Designing a minibinder against an HD domain-containing protein from Hyphomicrobiales

The surface covered by this binder had two parts: a helical face, where hydrophobic side chains sat beside a few polar ones, and the loop at the very beginning of the chain. It belonged to an HD domain-containing protein from Hyphomicrobiales. Nothing here was measured: the structures were computed, and every verdict on binding came from a prediction of the interface.

The target sequence: MTLVPSASWYTDIIAAVDQQQAGIRDHLGRPWAQHFERVALRLIFRKPDATRAHIESALLHDAMMERGGGREMLSALGISQEACEIIDITTPPPNADYYRRFQEVGPAECEIYLDYVRKLCASGNRAAIQMKLADITDTIEACRTGLTPLLIDQFVNRYEPSRKLLEKALGSELG

The starting binder, 76 residues long: MDLKEFRDYLTKEVKEKLKEFDPEKISSEVLEIIIAILLKQLLDEFLEEIDPSDEDGDEIEKVFQEVYKEQMKEYQ

The two are predicted to dock like this:
């Protein structure tokens, strides 16, 4: 049941995420903690020189969200300052009710999400943009399965334009 | 359940996913993490389809450990 790499920093993070996200499953019935490992893998595929800090940010990108472990968890795990900065840049601001509206469907909600992505792109932090691109790509693939056609269209139409914005900010062709 | 057929499936799937990597650009530590993530994903998908007994689960995990070790050797 435990395929464990020798890197203790990685296994410590995964254990914390598994505990924090215990019992939570995505809409496909998969343990939610697996999302973070998929994002890390996507990041590495696109950035083979990804550092520990980049991988930390992918695994913990929801740490500062409402149901995350917060700054205390990041500190206890010894998460690098660079990773914490990436997490902070990619975490939606708490004002303007961004988190609630990101869970709602509609053209106004899509524009609010796109505005958040534009601000992220404007940060100029390439590692944050690369991590968010990996996150959105996993989200797009998950949205193609198990949702109603209407919800799939809404999430894909929100996330696909966002993916294109992130790709453009990195200077990459659409792939 | 045919553990040999399962082992061959796992090996094939991991090797296919690893073909997209450039091992000269990836540290040994990160490569180990990649292999572990890939095999964990395959294990979790398999276990959700199968509700194995404790004994069958131990045998399945042994197969995963063997495949993991074999893949690590190829990238040593």

The binder laid its second helix across the target's Trp9, Tyr10, Leu41 and Ile44. Its first helix reached the target's Phe45, and its third ran beside the target's N-terminus. Each design made substitutions in the binder and was compared with the baseline, the best design up to that point.

Design 1. Leu39Ile and Tyr68Leu together were predicted to be tolerated. In the second helix, Leu39 had only grazed the target's Leu3, and in the third, Tyr68 had brushed the target's Val4 and Pro5. Neither replacement kept a steady contact, but there had apparently been little to lose. The baseline stayed.

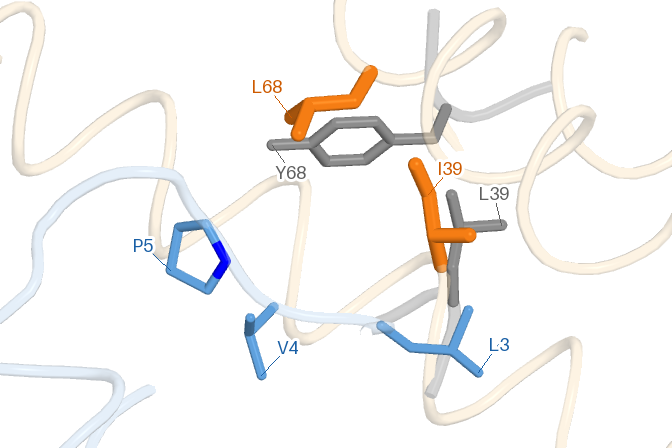
Leu39Ile and Tyr68Leu near the target's Leu3, Val4 and Pro5, with old side chains gray, new ones orange and target residues blue. These views use one predicted model apiece and draw its polar contacts as dashes; the description keeps to bonds found in a majority of the models.

Design 2. With Glu29Arg and Lys40Gly, predicted affinity was far lower, and the binder could no longer be placed reliably. Glu29 had rested against the target's Ala7 and Trp9, hydrogen-bonding to the latter, while Lys40 had formed a salt bridge with the target's Glu37. Arginine reversed one charge, and glycine removed the other while probably loosening the second helix. Either could have been responsible, and both were dropped.

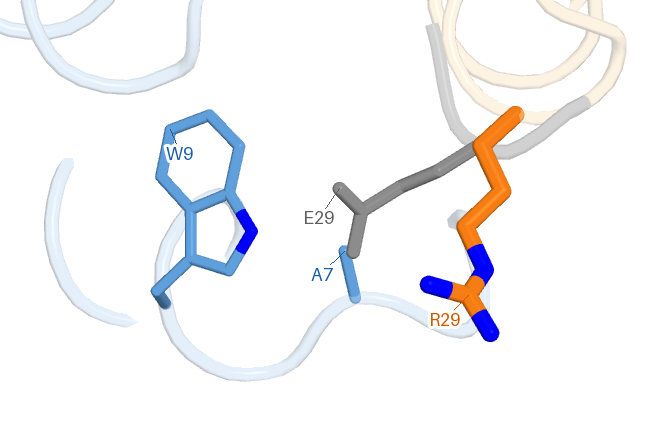
Glu29Arg beside the target's Ala7 and Trp9, with the variant laid onto the earlier design's pose.

Design 3. Gln65Asp, in the third helix, was predicted to be advantageous. The glutamine had hydrogen-bonded to the backbone of the target's Thr2 and leaned on its Leu3. The aspartate instead lay against Thr2 and bonded to the Leu3 backbone, and the binder's Tyr68 settled onto the target's Leu3 and Val4. A short carboxylate plausibly suited the exposed backbone amides of this loop. This became the baseline.

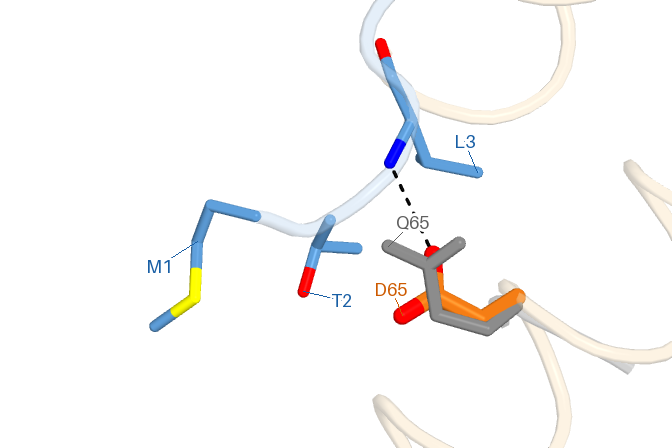
Gln65Asp with the target's Met1, Thr2 and Leu3.

Design 4. Predicted affinity was higher with Gln41His. From the second helix, the glutamine had hardly reached the target's Arg38 and Leu41, whereas the histidine sat against the target's Gln34 and hydrogen-bonded to its Glu37. A compact ring that can donate a hydrogen bond seemed well matched to this polar patch. The binder's Lys40 also gained a salt bridge with the target's Asp18. His41 joined Asp65 in the baseline.

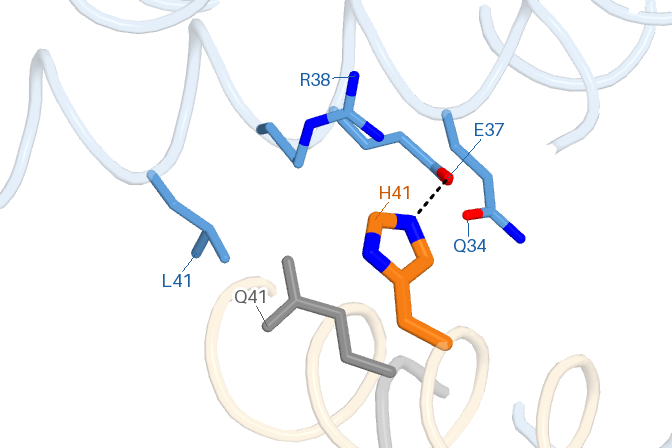
Gln41His among the target's Gln34, Glu37, Arg38 and Leu41.

Design 5. The pair Glu29Met and Asp65Tyr was predicted to be damaging. Methionine still touched the target's Trp9 and reached its Arg52, but the hydrogen bond to Trp9 was gone. Tyrosine gave up the aspartate's bond to the target's Thr2 and only skimmed its Leu3. Trading polar anchors for bulk probably cost affinity, though the shares could not be separated. Neither was kept.

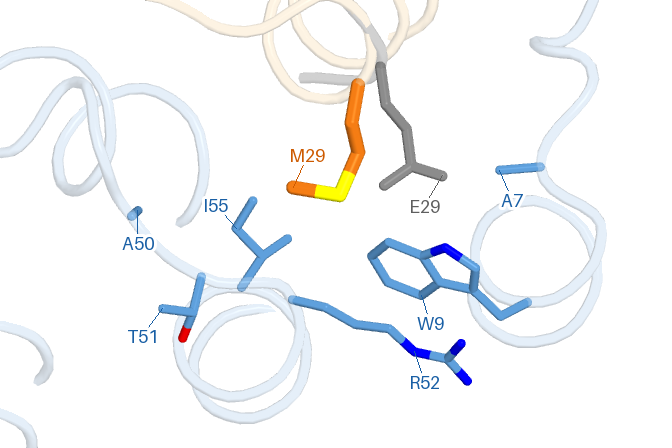
Glu29Met with the target's Ala7, Trp9, Ala50, Thr51, Arg52 and Ile55.

Design 6. Glu20Ala left predicted affinity essentially unchanged. At the end of the first helix, alanine lay against the target's Phe45 just as glutamate had, suggesting that this contact needed neither the charge nor the length. The baseline kept Glu20.

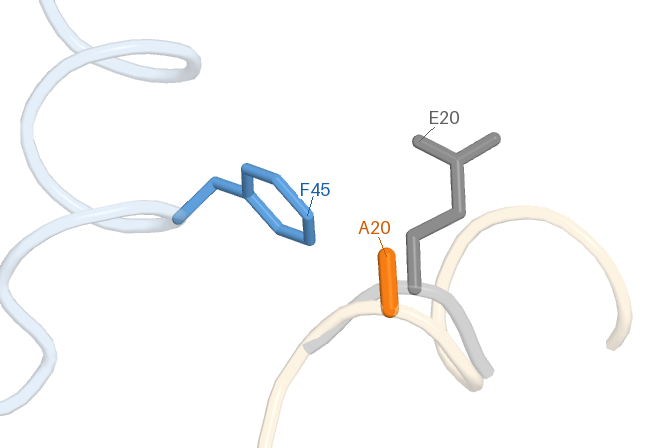
Glu20Ala next to the target's Phe45.

Design 7. Combining Val30Ile with Glu32Lys was predicted to be severely damaging, and no dependable binding arrangement emerged. Both sat early in the second helix. Val30 had nestled against the target's Ile44 and Ile55, while Glu32 had covered its Pro5 and hydrogen-bonded to the side chain and backbone of its Ser6. Isoleucine added only a methyl group, but lysine cannot accept hydrogen bonds as a carboxylate does. That made lysine the likelier cause, without establishing it. Both were discarded.

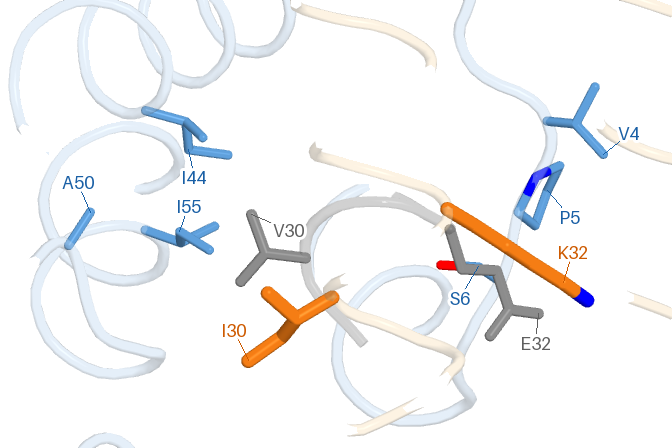
Val30Ile and Glu32Lys with the target's Val4, Pro5, Ser6, Ile44, Ala50 and Ile55.

Design 8. Glu29Asp with Ala36Gly gave a much lower predicted affinity and left the binder's position uncertain. Aspartate kept the charge but may have been too short to reach the target's Trp9. Glycine removed the methyl group that had touched the target's Pro5, and both replacements favor a helix less than the originals. The baseline was retained.

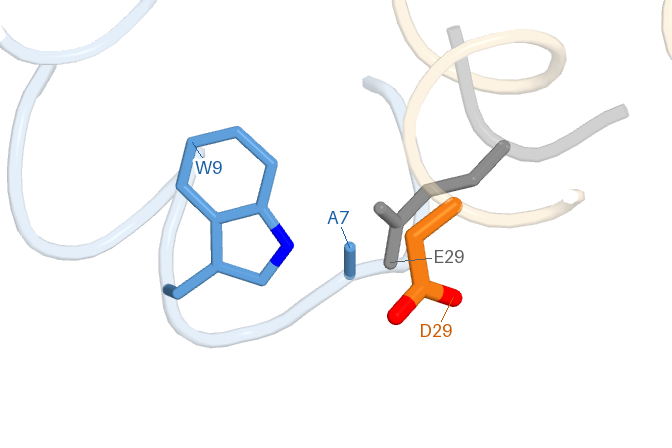
Glu29Asp near the target's Ala7 and Trp9.

Design 9. Ile37Lys and Phe64His were predicted to be highly damaging as a pair, with no trustworthy model of the complex. In the middle of the second helix, Ile37 had fitted among the target's Tyr10, Glu37 and Leu41. In the third, Phe64 had covered the target's Leu3. Burying a charge at position 37 was probably costly even with a glutamate nearby, although the more polar ring at 64 may have contributed. Neither went forward.

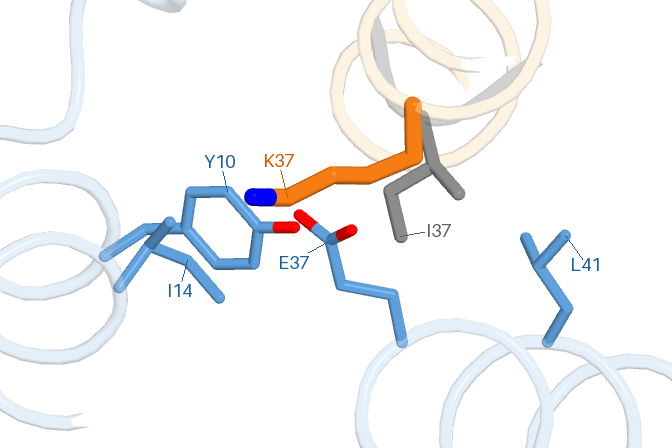
Ile37Lys among the target's Tyr10, Ile14, Glu37 and Leu41, with the variant laid onto the earlier design's pose.

Design 10. Glu29Leu alone made predicted affinity far lower, and the binder again lacked a well-defined position. Leucine could not reproduce the glutamate's hydrogen bond to the target's Trp9. The results with arginine, methionine and aspartate, although those came in pairs, were also consistent with a need for an acceptor of the right reach. Still, the methionine design had stayed docked without that bond, so shape may have mattered too. Glu29 remained.

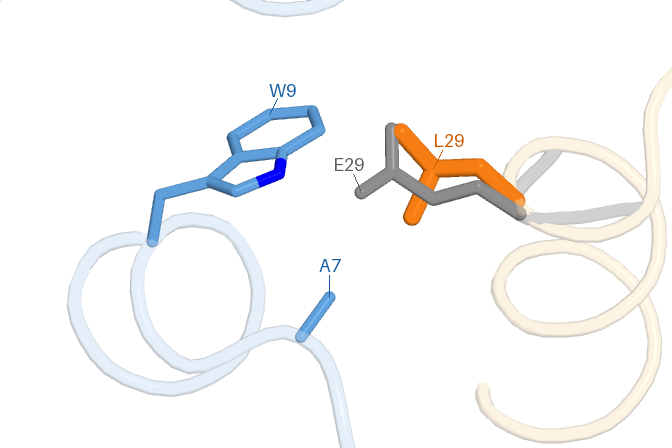
Glu29Leu beside the target's Ala7 and Trp9.

Design 11. Leu39Met was predicted to be tolerated. In this baseline Leu39 rested on the target's Leu3, and methionine did the same. The binder's Phe64 lost its contact with Leu3, while its Leu38 gained one with the target's Leu41. One hydrophobic side chain appeared to serve as well as the other, and leucine stayed.

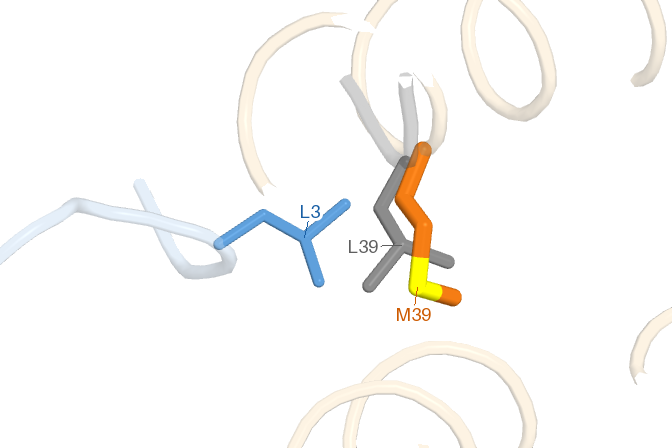
Leu39Met against the target's Leu3.

Design 12. Predicted affinity was about the same with Asp44Gln. Late in the second helix, the aspartate had hydrogen-bonded to the target's Gln34, whereas the glutamine made only glancing contact with that residue and the target's Pro31. This bond at the rim of the interface seemed to be worth little, perhaps because water could replace it. The baseline was unchanged.

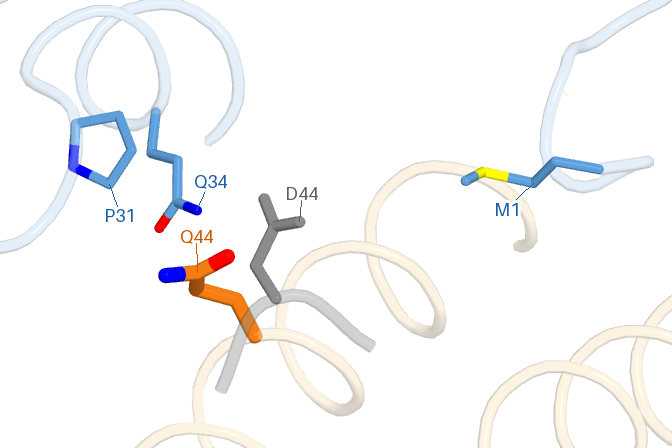
Asp44Gln with the target's Met1, Pro31 and Gln34.

Design 13. The substitution Ile34Val was predicted to be tolerated. Valine, in the second helix, met the target's Leu41 and Ile44 as isoleucine had. Being branched and hydrophobic, it apparently covered that patch adequately with one carbon fewer. Ile34 was retained.

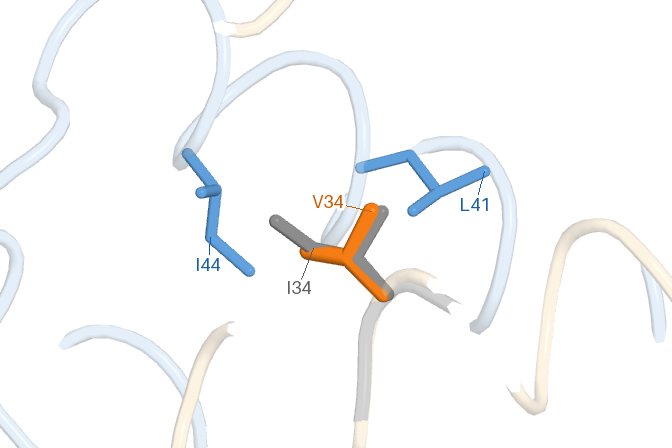
Ile34Val against the target's Leu41 and Ile44.

Design 14. Glu20Lys together with His41Tyr was predicted to be very damaging. Lysine kept the contact with the target's Phe45 and added a hydrogen bond to its backbone. Tyrosine lay on the target's Arg38 and Leu41, abandoning the histidine's partners, Gln34 and Glu37. The binder's Phe21 also lost the target's Leu41, and its Lys25 and Ile26 lost the target's Pro48. The larger ring may have shifted the binder, but the lysine could not be ruled out. Both were dropped.

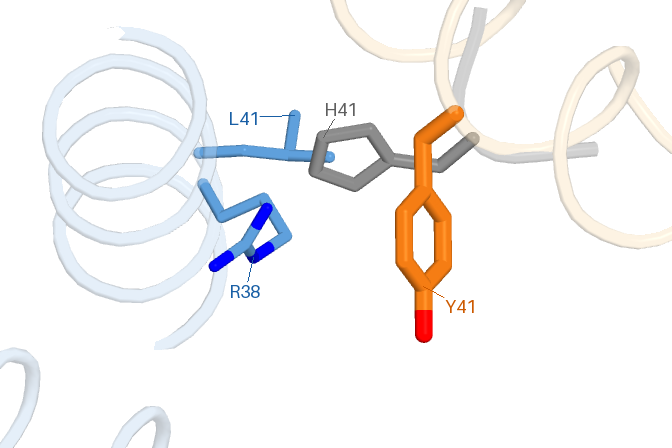
His41Tyr with the target's Arg38 and Leu41, with the old binder laid onto the new pose.

Design 15. For Asp22Glu with Ala36Tyr, predicted affinity was higher. In the loop after the first helix, Asp22 had lacked a steady partner, and glutamate just brushed the target's Pro48. Ala36 had touched only the target's Pro5, while tyrosine spread across its Val4, Pro5 and Tyr10. The binder's Leu39 and Phe64 also picked up the target's Met1, though a few contacts elsewhere lapsed. The aromatic ring, covering more nonpolar surface, was the likelier source of the gain, but it was not tested alone. Both entered the baseline.

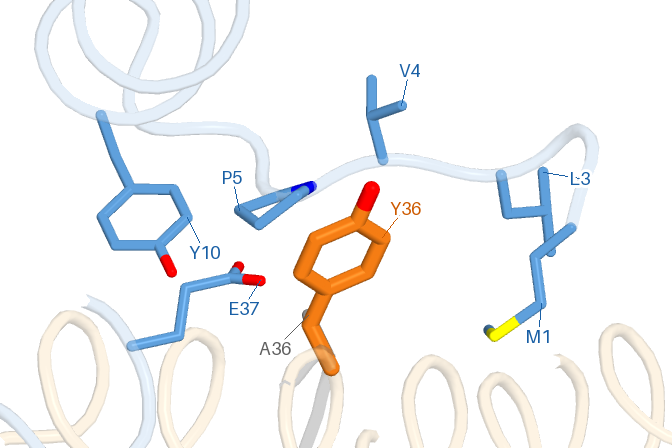
Ala36Tyr with the target's Met1, Leu3, Val4, Pro5, Tyr10 and Glu37.

Design 16. Val30Ile and Ile34Val were predicted to be tolerated together. Ile30 kept the target's Ile44 and Ile55 and added its Thr51, while Val34 held its Leu41 and Ile44. This hydrophobic patch seemed to allow small changes in volume. The result pointed further toward Glu32Lys as the trouble in design 7, although the surrounding sequence differed. The baseline stood.

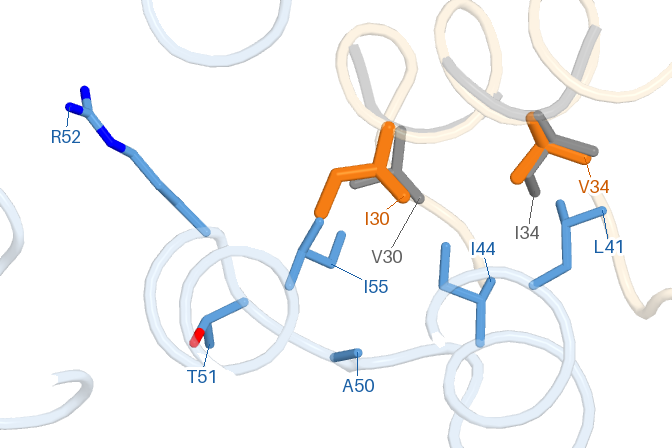
Val30Ile and Ile34Val with the target's Leu41, Ile44, Ala50, Thr51, Arg52 and Ile55.

Design 17. Gln71Leu made no appreciable difference to predicted affinity. Neither side chain at this third-helix position had a steady contact with the target, so the added hydrophobicity presumably had nothing to act on. It was not adopted.

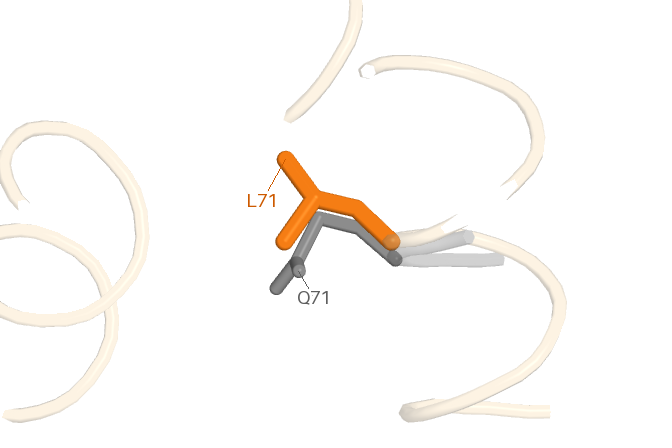
Gln71Leu, with no target residue close enough to be drawn.

The best overall was design 15, carrying Asp22Glu, Ala36Tyr, Gln41His and Gln65Asp. Its interface was confidently modelled, and its predicted affinity was far higher than that of the starting binder.

The final sequence: MDLKEFRDYLTKEVKEKLKEFEPEKISSEVLEIIIYILLKHLLDEFLEEIDPSDEDGDEIEKVFDEVYKEQMKEYQ

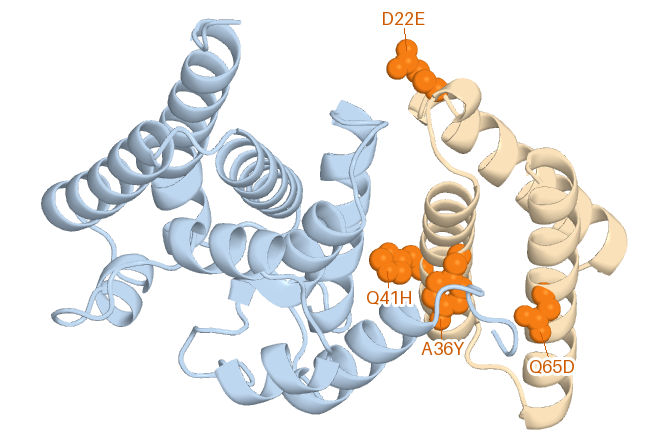
The whole final complex, with the target pale blue, the binder pale orange and the side chains that differ from the start as orange spheres.

What did this target want? The predictions favored a hydrophobic core of binder residues Phe21, Val30, Ile33, Ile34 and Ile37, spread over the target's Trp9, Tyr10, Leu41, Ile44, Phe45 and Ile55, with some freedom between valine and isoleucine at 30 and 34. They also favored a design with tyrosine at 36, over the target's Val4, Pro5 and Tyr10.

Around that core, they favored specific polar side chains on the binder: Glu29 for the target's Trp9, Glu32 for its Ser6, Lys40 and His41 for its Glu37, and Asp65 for its N-terminal backbone. Of these, 29, 41 and 65 were tested singly, while binder positions 20, 39, 44 and 71 accepted substitutions without gain. The clearest thing to avoid was replacing Glu29. On the less certain evidence of paired substitutions, the predictions also argued against lysine at 32 or 37, glycine at 36 or 40, histidine at 64 and tyrosine at 41 or 65.